# Side-chain swaps in a minibinder against the sensor protein EvgS

This site on the *Blastopirellula* sensor protein EvgS posed a problem of mixed chemistry. Its helices and loops displayed leucine, isoleucine, proline and methionine right beside amides and charged groups. Covering nonpolar surface generally favors association, but a polar group that loses its water needs a new partner, and a binder must meet both demands with one face.

The target sequence, possibly a single domain of the protein: MVTQMQTEITQRTILAGLRILVAEDNELNRQLLEIILSSGGADVTQVCDGEEAVAVFDPAQFDLAILDICMPKLDGLATLTKIRDRDPDFPAAALTACARSEDRDACMAAGFQLFLTKPIMPADLLRAITLLAETRVVCSVN

The starting design, a 65-residue minibinder: MSEFAEELRKKYGLTDREFEILANYMDQVIERLEREGGISPEEFVKKYAPAFEELIELFKERFRQ

Computed backbone of the complex, before any changes:
């Protein structure tokens, strides 16, 4: 009861107004992420690799990014580096199947604010992205 | 746990696309759990069924007017 009420109230509007760039090379994973994030009210733009992410990135059109690290071609770390060349403080979460401490350390050193592991529970994803978005909003609007 | 995914497919009348997304996600959960030492089928269902059912509700909202 209480959990369903909280989910209905918070999950349907928790990401309202957020414009999220998602880079993920697996089609089914991309659809899953879009479904979860859109259920929270986000406007999701999906790309299938890091090269596309950099090509479509526009700091005026996106509030944050979720990047799969283990992408072919341009991996998520290199992708973030290129995005940060254009907006040094752009909020970004890493989402990866690689959960070793070395992988986390590399992501944090590259400047990801959050390190998330696949598979992620829908509620956990929504909460994590809310926290990421709040970091930027607190700095900007207080 | 392909059998559990098929049970949910039948119970909720999942389309082929919805089933593909669910099965892919469930396979990732199972694969991670196997790396972490495994889990009994009973404990798996108890722990993860609510998340899978939540996803199914989201599929209906997203794919079915």
């Amino acid at each position: 009861m209480v959990t369903q009420m909280q989910t209905e109230i918070t999950q349907r509007t928790i990401l309202a107004g957020l414009r999220i760039l998602v880079a993920e090379d697996n089609e089914l994973n991309r659809q899953l992420l879009e479904i979860i994030l859109s259920s929270g009210g986000a406007d999701v733009t999906q790309v299938c690799d890091g090269e596309e992410a950099v090509a479509v990135f526009d700091p005026a059109q996106f509030d944050l990014a979720i990047l799969d690290i283990c992408m072919p071609k341009l991996d998520g770390l290199a992708t973030l580096t290129k995005i940060r060349d254009r907006d040094p403080d752009f909020p970004a979460a890493a989402l990866t199947a690689c959960a070793r401490s070395e992988d986390r350390d590399a992501c944090m050193a590259a400047g990801f604010q959050l390190f998330l592991t696949k598979p992620i529970m829908p509620a956990d994803l929504l909460r994590a992205i809310t926290l990421l978005a709040e970091t930027r909003v607190v700095c900007s609007v207080n | 746990m392909s059998e559990f995914a098929e049970e949910l497919r039948k119970k909720y009348g999942l389309t082929d696309r919805e089933f593909e997304i669910l099965a892919n996600y469930m396979d990732q959960v199972i694969e991670r759990l196997e790396r972490e030492g495994g889990i009994s089928p009973e404990e798996f269902v108890k722990k993860y069924a609510p998340a899978f059912e939540e996803l199914i509700e989201l599929f209906k909202e997203r794919f079915r007017q």

Every structure and binding outcome described here was computed rather than measured. The binder met the target with its second and third helices, and each variant was made from the best design so far.

## Variant 1: V45F/E53L

The binder's V45 and E53, both in helix 3, had no lasting contact with the target. When V45F/E53L was introduced, predicted binding held steady, and the starting design was kept.

Neither new side chain engaged the target, which probably explained why added nonpolar bulk achieved little. Elsewhere, binder R35 gained a hydrogen bond to the backbone of target A97, and binder E54 met target P122, without evident benefit.

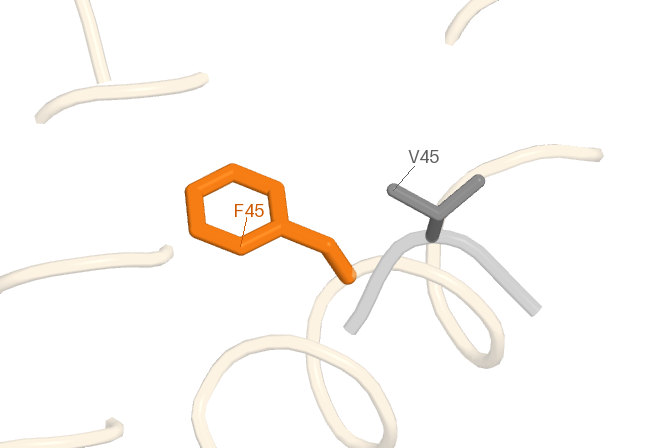
V45F, with the old binder laid onto the new pose and no target residue near enough to draw; close-ups show old side chains in gray, new ones in orange and target residues in blue. Dashes in these pictures mark polar contacts in a single prediction; the description keeps to bonds found in a majority of the models.

## Variant 2: R17N/F59K

In helix 2, binder R17 formed a salt bridge with target E27 and a hydrogen bond to Q31. In helix 3, binder F59 rested against target I35. With R17N/F59K in place, the binder was predicted to bind far worse, and both swaps were dropped.

N17 kept the hydrogen bond but lost the salt bridge, while K59 still lay against I35. Binder L58 lost target I35 and I36, and binder A51 lost target M121. Removing a charge pair and placing a charge on nonpolar surface were both plausible costs.

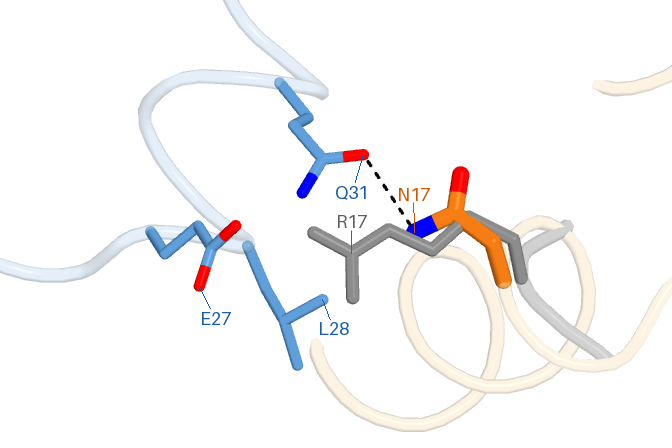
R17N beside target E27, L28 and Q31.

## Variant 3: Y25I/Q28I

Binder Y25, in helix 2, covered target L32, P119 and I120 and hydrogen-bonded to the I120 backbone. One turn along, binder Q28 hydrogen-bonded to target N29 and touched P119. The prediction placed Y25I/Q28I far below the starting design, which stayed.

The variant could not be positioned reliably on the target, so its contacts were unknown. Isoleucine lacks both a ring's reach and an amide's hydrogen bonding, and either loss may have unsettled helix 2.

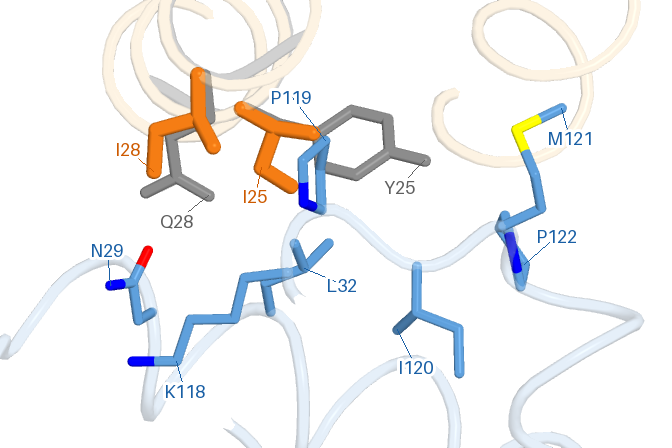
Y25I/Q28I laid onto the earlier design's pose, near target N29, L32, P119 and I120.

## Variant 4: L58N/F59L

Binder L58 lay against target I35, I36 and S39, and its helix 3 neighbor F59 also touched I35. In the model, L58N/F59L looked like a wash and was not carried forward.

N58 retained only S39, whereas L59 still reached I35. Binder L55 lost target I36 and P122, and binder A51 lost target M121. The contacts did not explain why these losses cost so little, but position 59 apparently did not require a ring.

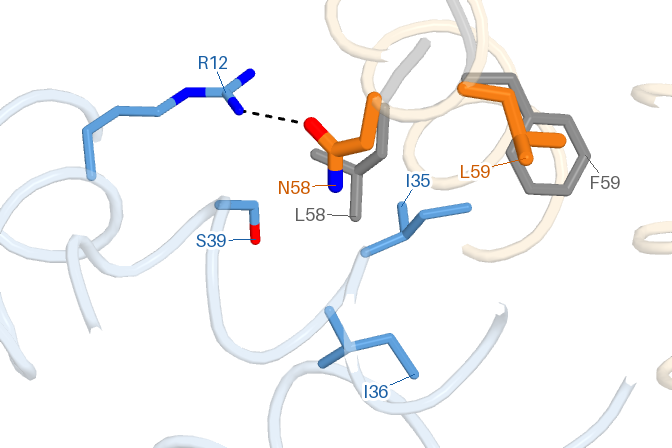
L58N/F59L with target R12, I35, I36 and S39.

## Variant 5: I21L/E61R

Binder I21, in helix 2, touched target Q31 and L32, while binder E61, in helix 3, formed a salt bridge with target R12. I21L/E61R sent predicted binding up, and this variant became the best design so far.

L21 now contacted target L28 and Q31. Binder F59 gained target L32 and binder E54 gained target P122, although binder L58 lost target I35. R61 stood near target R12, replacing an attraction with a likely repulsion. Improved packing around the leucine may have outweighed that penalty, but neither swap was tested alone.

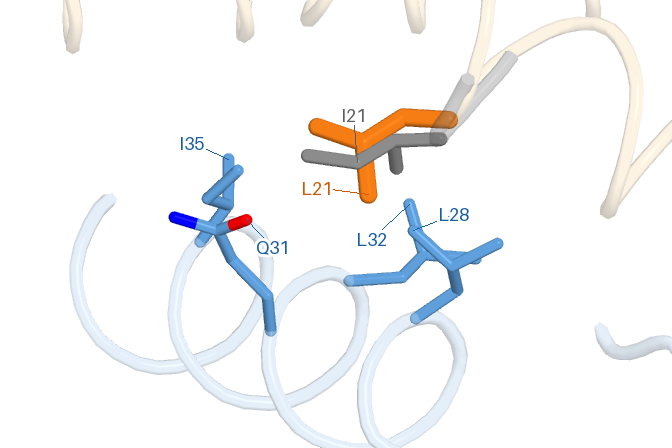
I21L among target L28, Q31, L32 and I35.

## Variant 6: Q28W/E54V

Binder Q28 hydrogen-bonded to target N29 and leaned on P119, and binder E54, in helix 3, touched target P122. When Q28W/E54V was introduced, computed binding stayed about the same, so neither swap was kept.

W28 preserved the hydrogen bond, as an indole NH can, and spread across target N29, L32, K118 and P119. V54 still met P122. Position 28 evidently had room for a large ring, yet broader contact brought no net advantage.

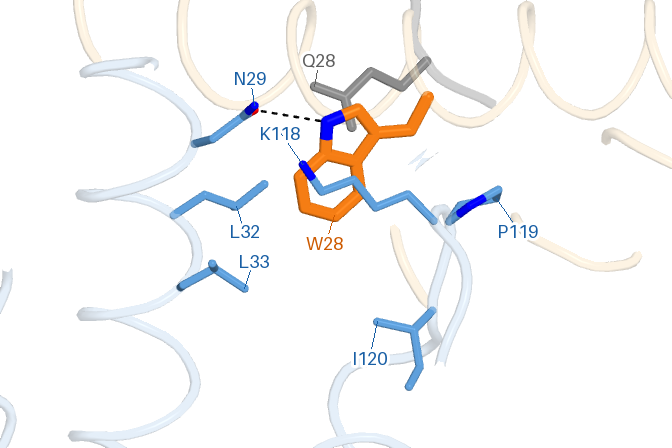
Q28W with nearby target residues, including N29, L32, K118 and P119.

## Variant 7: A49G/L58M

In helix 3, binder A49 made no consistent target contact, while L58 by now touched target I36 and P122. With A49G/L58M in place, the binder was expected to bind about equally well, and the pair was set aside.

M58 kept those partners and added target S39, G49 stayed out of contact, and binder E54 lost target P122. Glycine tends to destabilize helices and might have masked a benefit from methionine, or both swaps might have been neutral.

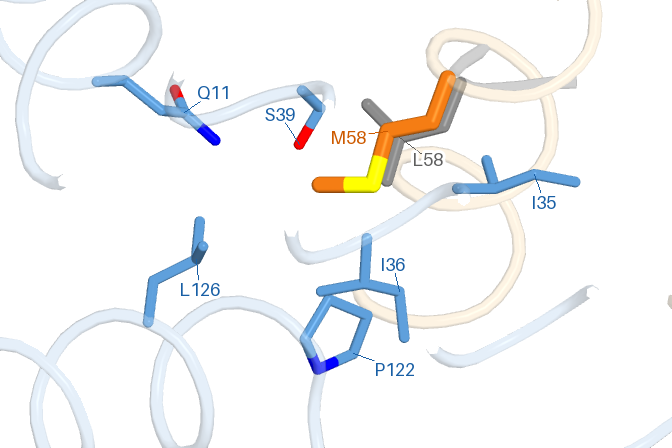
L58M with surrounding target residues, including I36, S39 and P122.

## Variant 8: L21Q/Y25F

Binder L21 touched target L28 and Q31, and binder Y25 lay over target L32, P119 and I120, bonding to the I120 backbone. The prediction put L21Q/Y25F level with the best design so far, which was retained.

Q21 hydrogen-bonded to target Q31 and the L28 backbone. F25 gave up tyrosine's hydrogen bond but added target M121. Binder R17 lost its links to target E27 and Q31, so gains and losses may have cancelled. The tyrosine hydroxyl appeared dispensable.

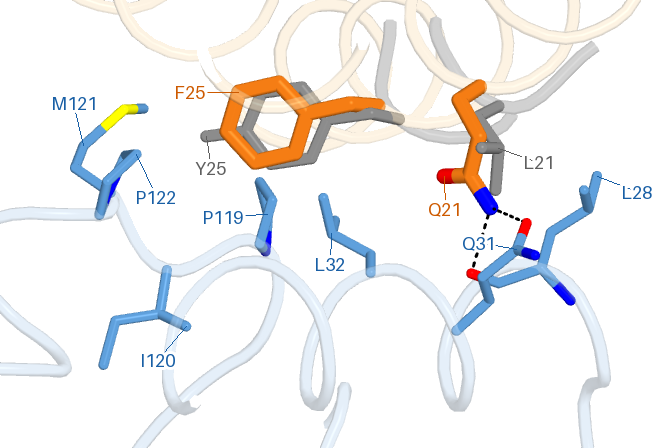
L21Q/Y25F with target L28, Q31, L32 and P119 through P122.

## Variant 9: E54N/F63D

Binder E54 touched target P122, and binder F63, near the end of helix 3, covered target I35. E54N/F63D looked like a step backward in the model and was discarded.

N54 still met P122, but D63 had no stable partner. The likelier cause was the lost ring, since a short, charged aspartate is poorly suited to covering isoleucine, although the swaps were not separated.

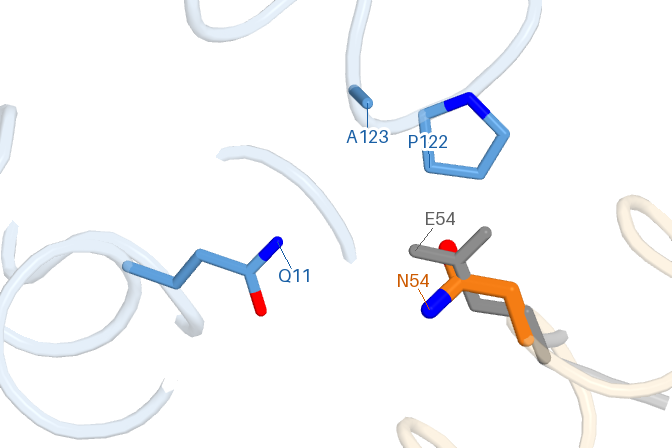
E54N near target Q11, P122 and A123.

## Variant 10: L21E/R62K

Binder L21 sat against target L28 and Q31. In helix 3, binder R62 formed a salt bridge with target E34 and lay along I35. L21E/R62K sent predicted binding sharply down, and neither swap survived.

No dependable bound arrangement emerged. Position 21 had accepted neutral glutamine, so burying glutamate's charge may have been the difficulty. Lysine preserved the charge at position 62 but might have lacked arginine's reach and flat hydrogen-bonding group.

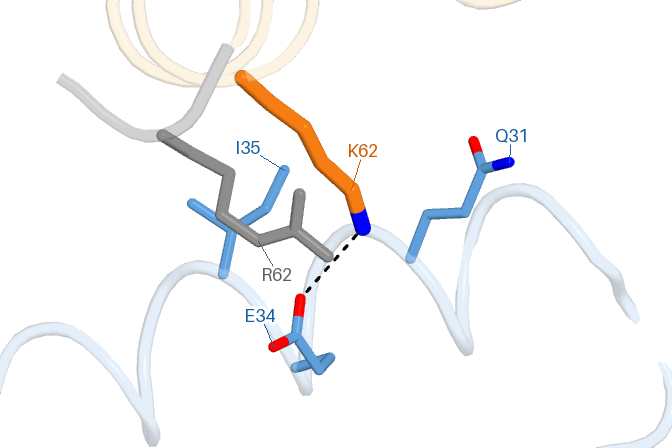
R62K beside target Q31, E34 and I35.

## Variant 11: Y25F/L58M

Binder Y25 contacted target L32, P119 and I120, including the I120 backbone, and binder L58 contacted target I36 and P122. When Y25F/L58M was introduced, predicted binding improved. Both swaps joined I21L/E61R in the best design so far.

F25 again traded the hydrogen bond for contact with target M121, and M58 again added target S39. Binder V29 also reached target M121, and binder R32 hydrogen-bonded to the target's P119 backbone, while binder A51 and E54 lost packing contacts.

A closer fit against the target loop was a reasonable explanation. Each swap had already appeared in a variant with no net effect, so either their earlier partners had hidden a benefit or the two helped only together.

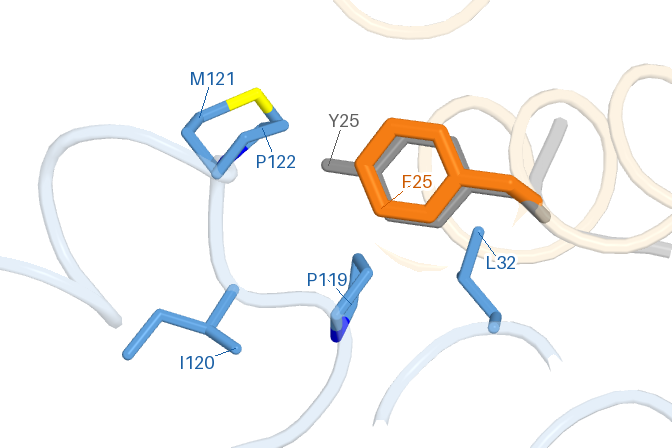
Y25F against target L32, P119, I120, M121 and P122.

## Variant 12: N24H/E57R

Binder N24, in helix 2, touched target L28 and hydrogen-bonded to N29, whereas binder E57, in helix 3, had no regular target partner. With N24H/E57R in place, modelled binding was essentially unchanged, and the swaps were left behind.

H24 reproduced asparagine's interactions, R57 remained unengaged, and binder L21 gained target L32. Histidine's ring nitrogen probably stood in for the amide.

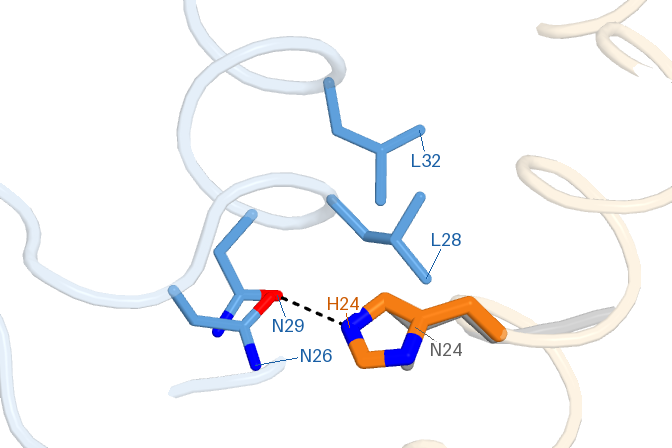
N24H with target N26, L28, N29 and L32.

## Variant 13: V29M/M58W

Binder V29, in helix 2, rested on target P119 and M121, and binder M58 on target I36, S39 and P122. The prediction placed V29M/M58W far below the best design so far, and it was rejected.

M29 kept only P119. W58 retained S39 and P122 and reached target L126, but lost I36. Binder Y48 also lost target M121, and binder L55 lost target L32 and I36. One or both larger side chains may have wedged neighboring surfaces apart.

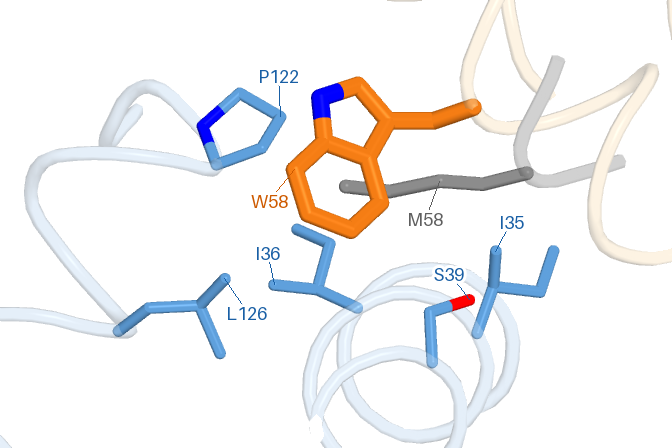
M58W among target I35, I36, S39, P122 and L126.

## Variant 14: E20P/F63P

Binder E20, in helix 2, leaned on target L28, and binder F63 covered target I35. E20P/F63P looked like a setback for predicted binding and was not adopted.

P20 only grazed L28, P63 made no lasting contact, and binder R17 lost target E27 and Q31. Proline lacks the backbone NH that helices rely on, so local distortion was plausible. As with F63D, a decline accompanied the loss of the ring on I35.

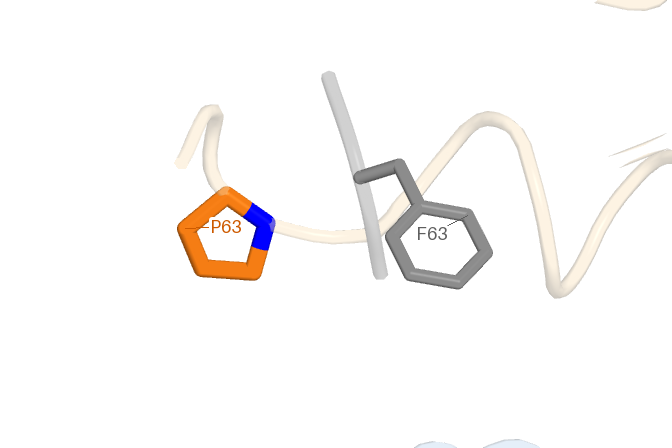
F63P, with the old binder laid onto the new pose and no target residue close enough to draw.

## Variant 15: V29A/R62E

Binder V29 touched target P119 and M121, while binder R62 paired with target E34 and lay along I35. V29A/R62E drove computed binding far down, leaving the best design so far unchanged.

A29 scarcely reached P119, and binder F25 lost target L32, I120 and M121. E62 still touched I35 but could not form the salt bridge. Loosened packing at the loop, the charge reversal, or both were probably responsible.

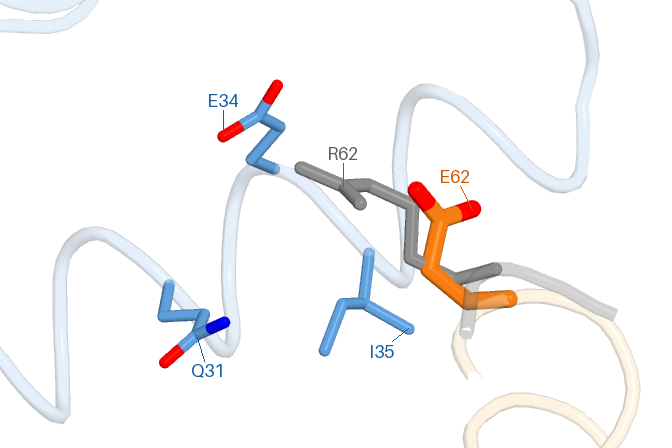
R62E beside target Q31, E34 and I35.

## Variant 16: N24H/E54L

Binder N24 touched target L28 and hydrogen-bonded to N29, while binder E54 now only brushed target Q11, P122 and A123. When N24H/E54L was introduced, predicted binding held steady, and the swaps were not kept.

H24 again preserved asparagine's interactions, and binder L21 again gained target L32. L54 merely skimmed P122, suggesting that it sat too near the rim to bury much surface.

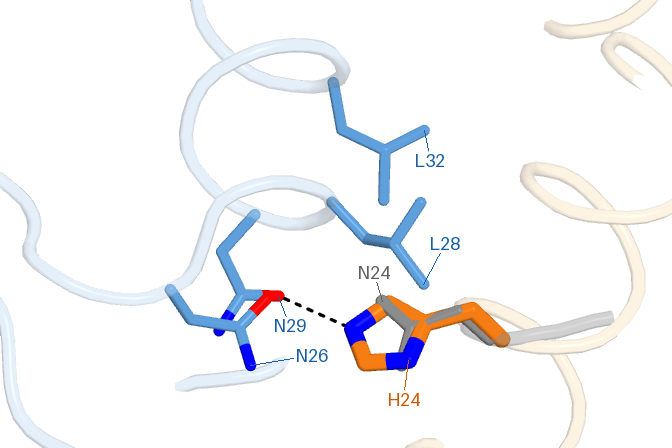
N24H alongside target N26, L28, N29 and L32.

## The final design: I21L/Y25F/L58M/E61R

Variant 11 was the best overall, and it was predicted to bind far better than the starting design.

Its sequence: MSEFAEELRKKYGLTDREFELLANFMDQVIERLEREGGISPEEFVKKYAPAFEELIEMFKRRFRQ

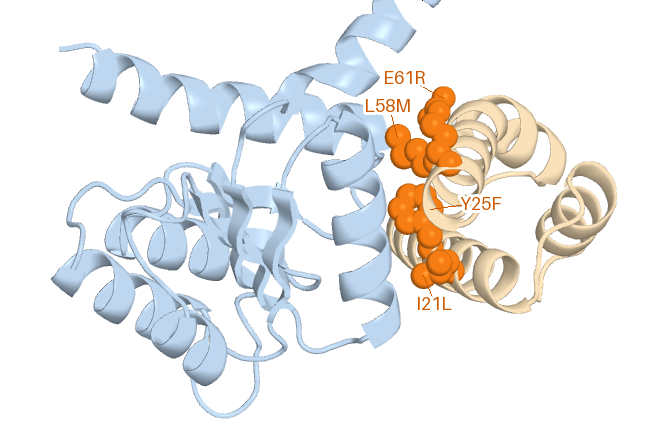
The whole final complex, with the target in pale blue, the binder in pale orange and the I21L/Y25F/L58M/E61R side chains as orange spheres.

## What this target wanted from a binder

The predictions favored a closely fitted nonpolar center. On binder helix 2, that meant leucine at 21 against target L28 and Q31, with an aromatic ring at 25 and valine at 29 on the target loop from P119 to M121. On helix 3, binder Y48 met target M121, while binder L55, M58, F59 and F63 together covered target L32, I35, I36 and P122. Leucine was tolerated at 59, as were neutral amides at 21 and 58.

Around that center, the favored designs paired binder R17 with target E27 and binder R62 with target E34, although one variant lost the former bridge at no net cost. Hydrogen-bonding side chains at binder positions 24 and 28 served target N29, and binder R32 bonded to the loop backbone. The salt bridge to target R12 was expendable.

The predictions argued against charges at binder positions 21 and 59, losing the ring at 25 or 63, replacing arginine at 17 or 62, resizing V29, tryptophan at 58, and proline in the contacting helices. Because swaps came in pairs, each warning remained an inference. Extra nonpolar surface at binder positions 45, 53 and 54, at or beyond the rim, brought no predicted gain.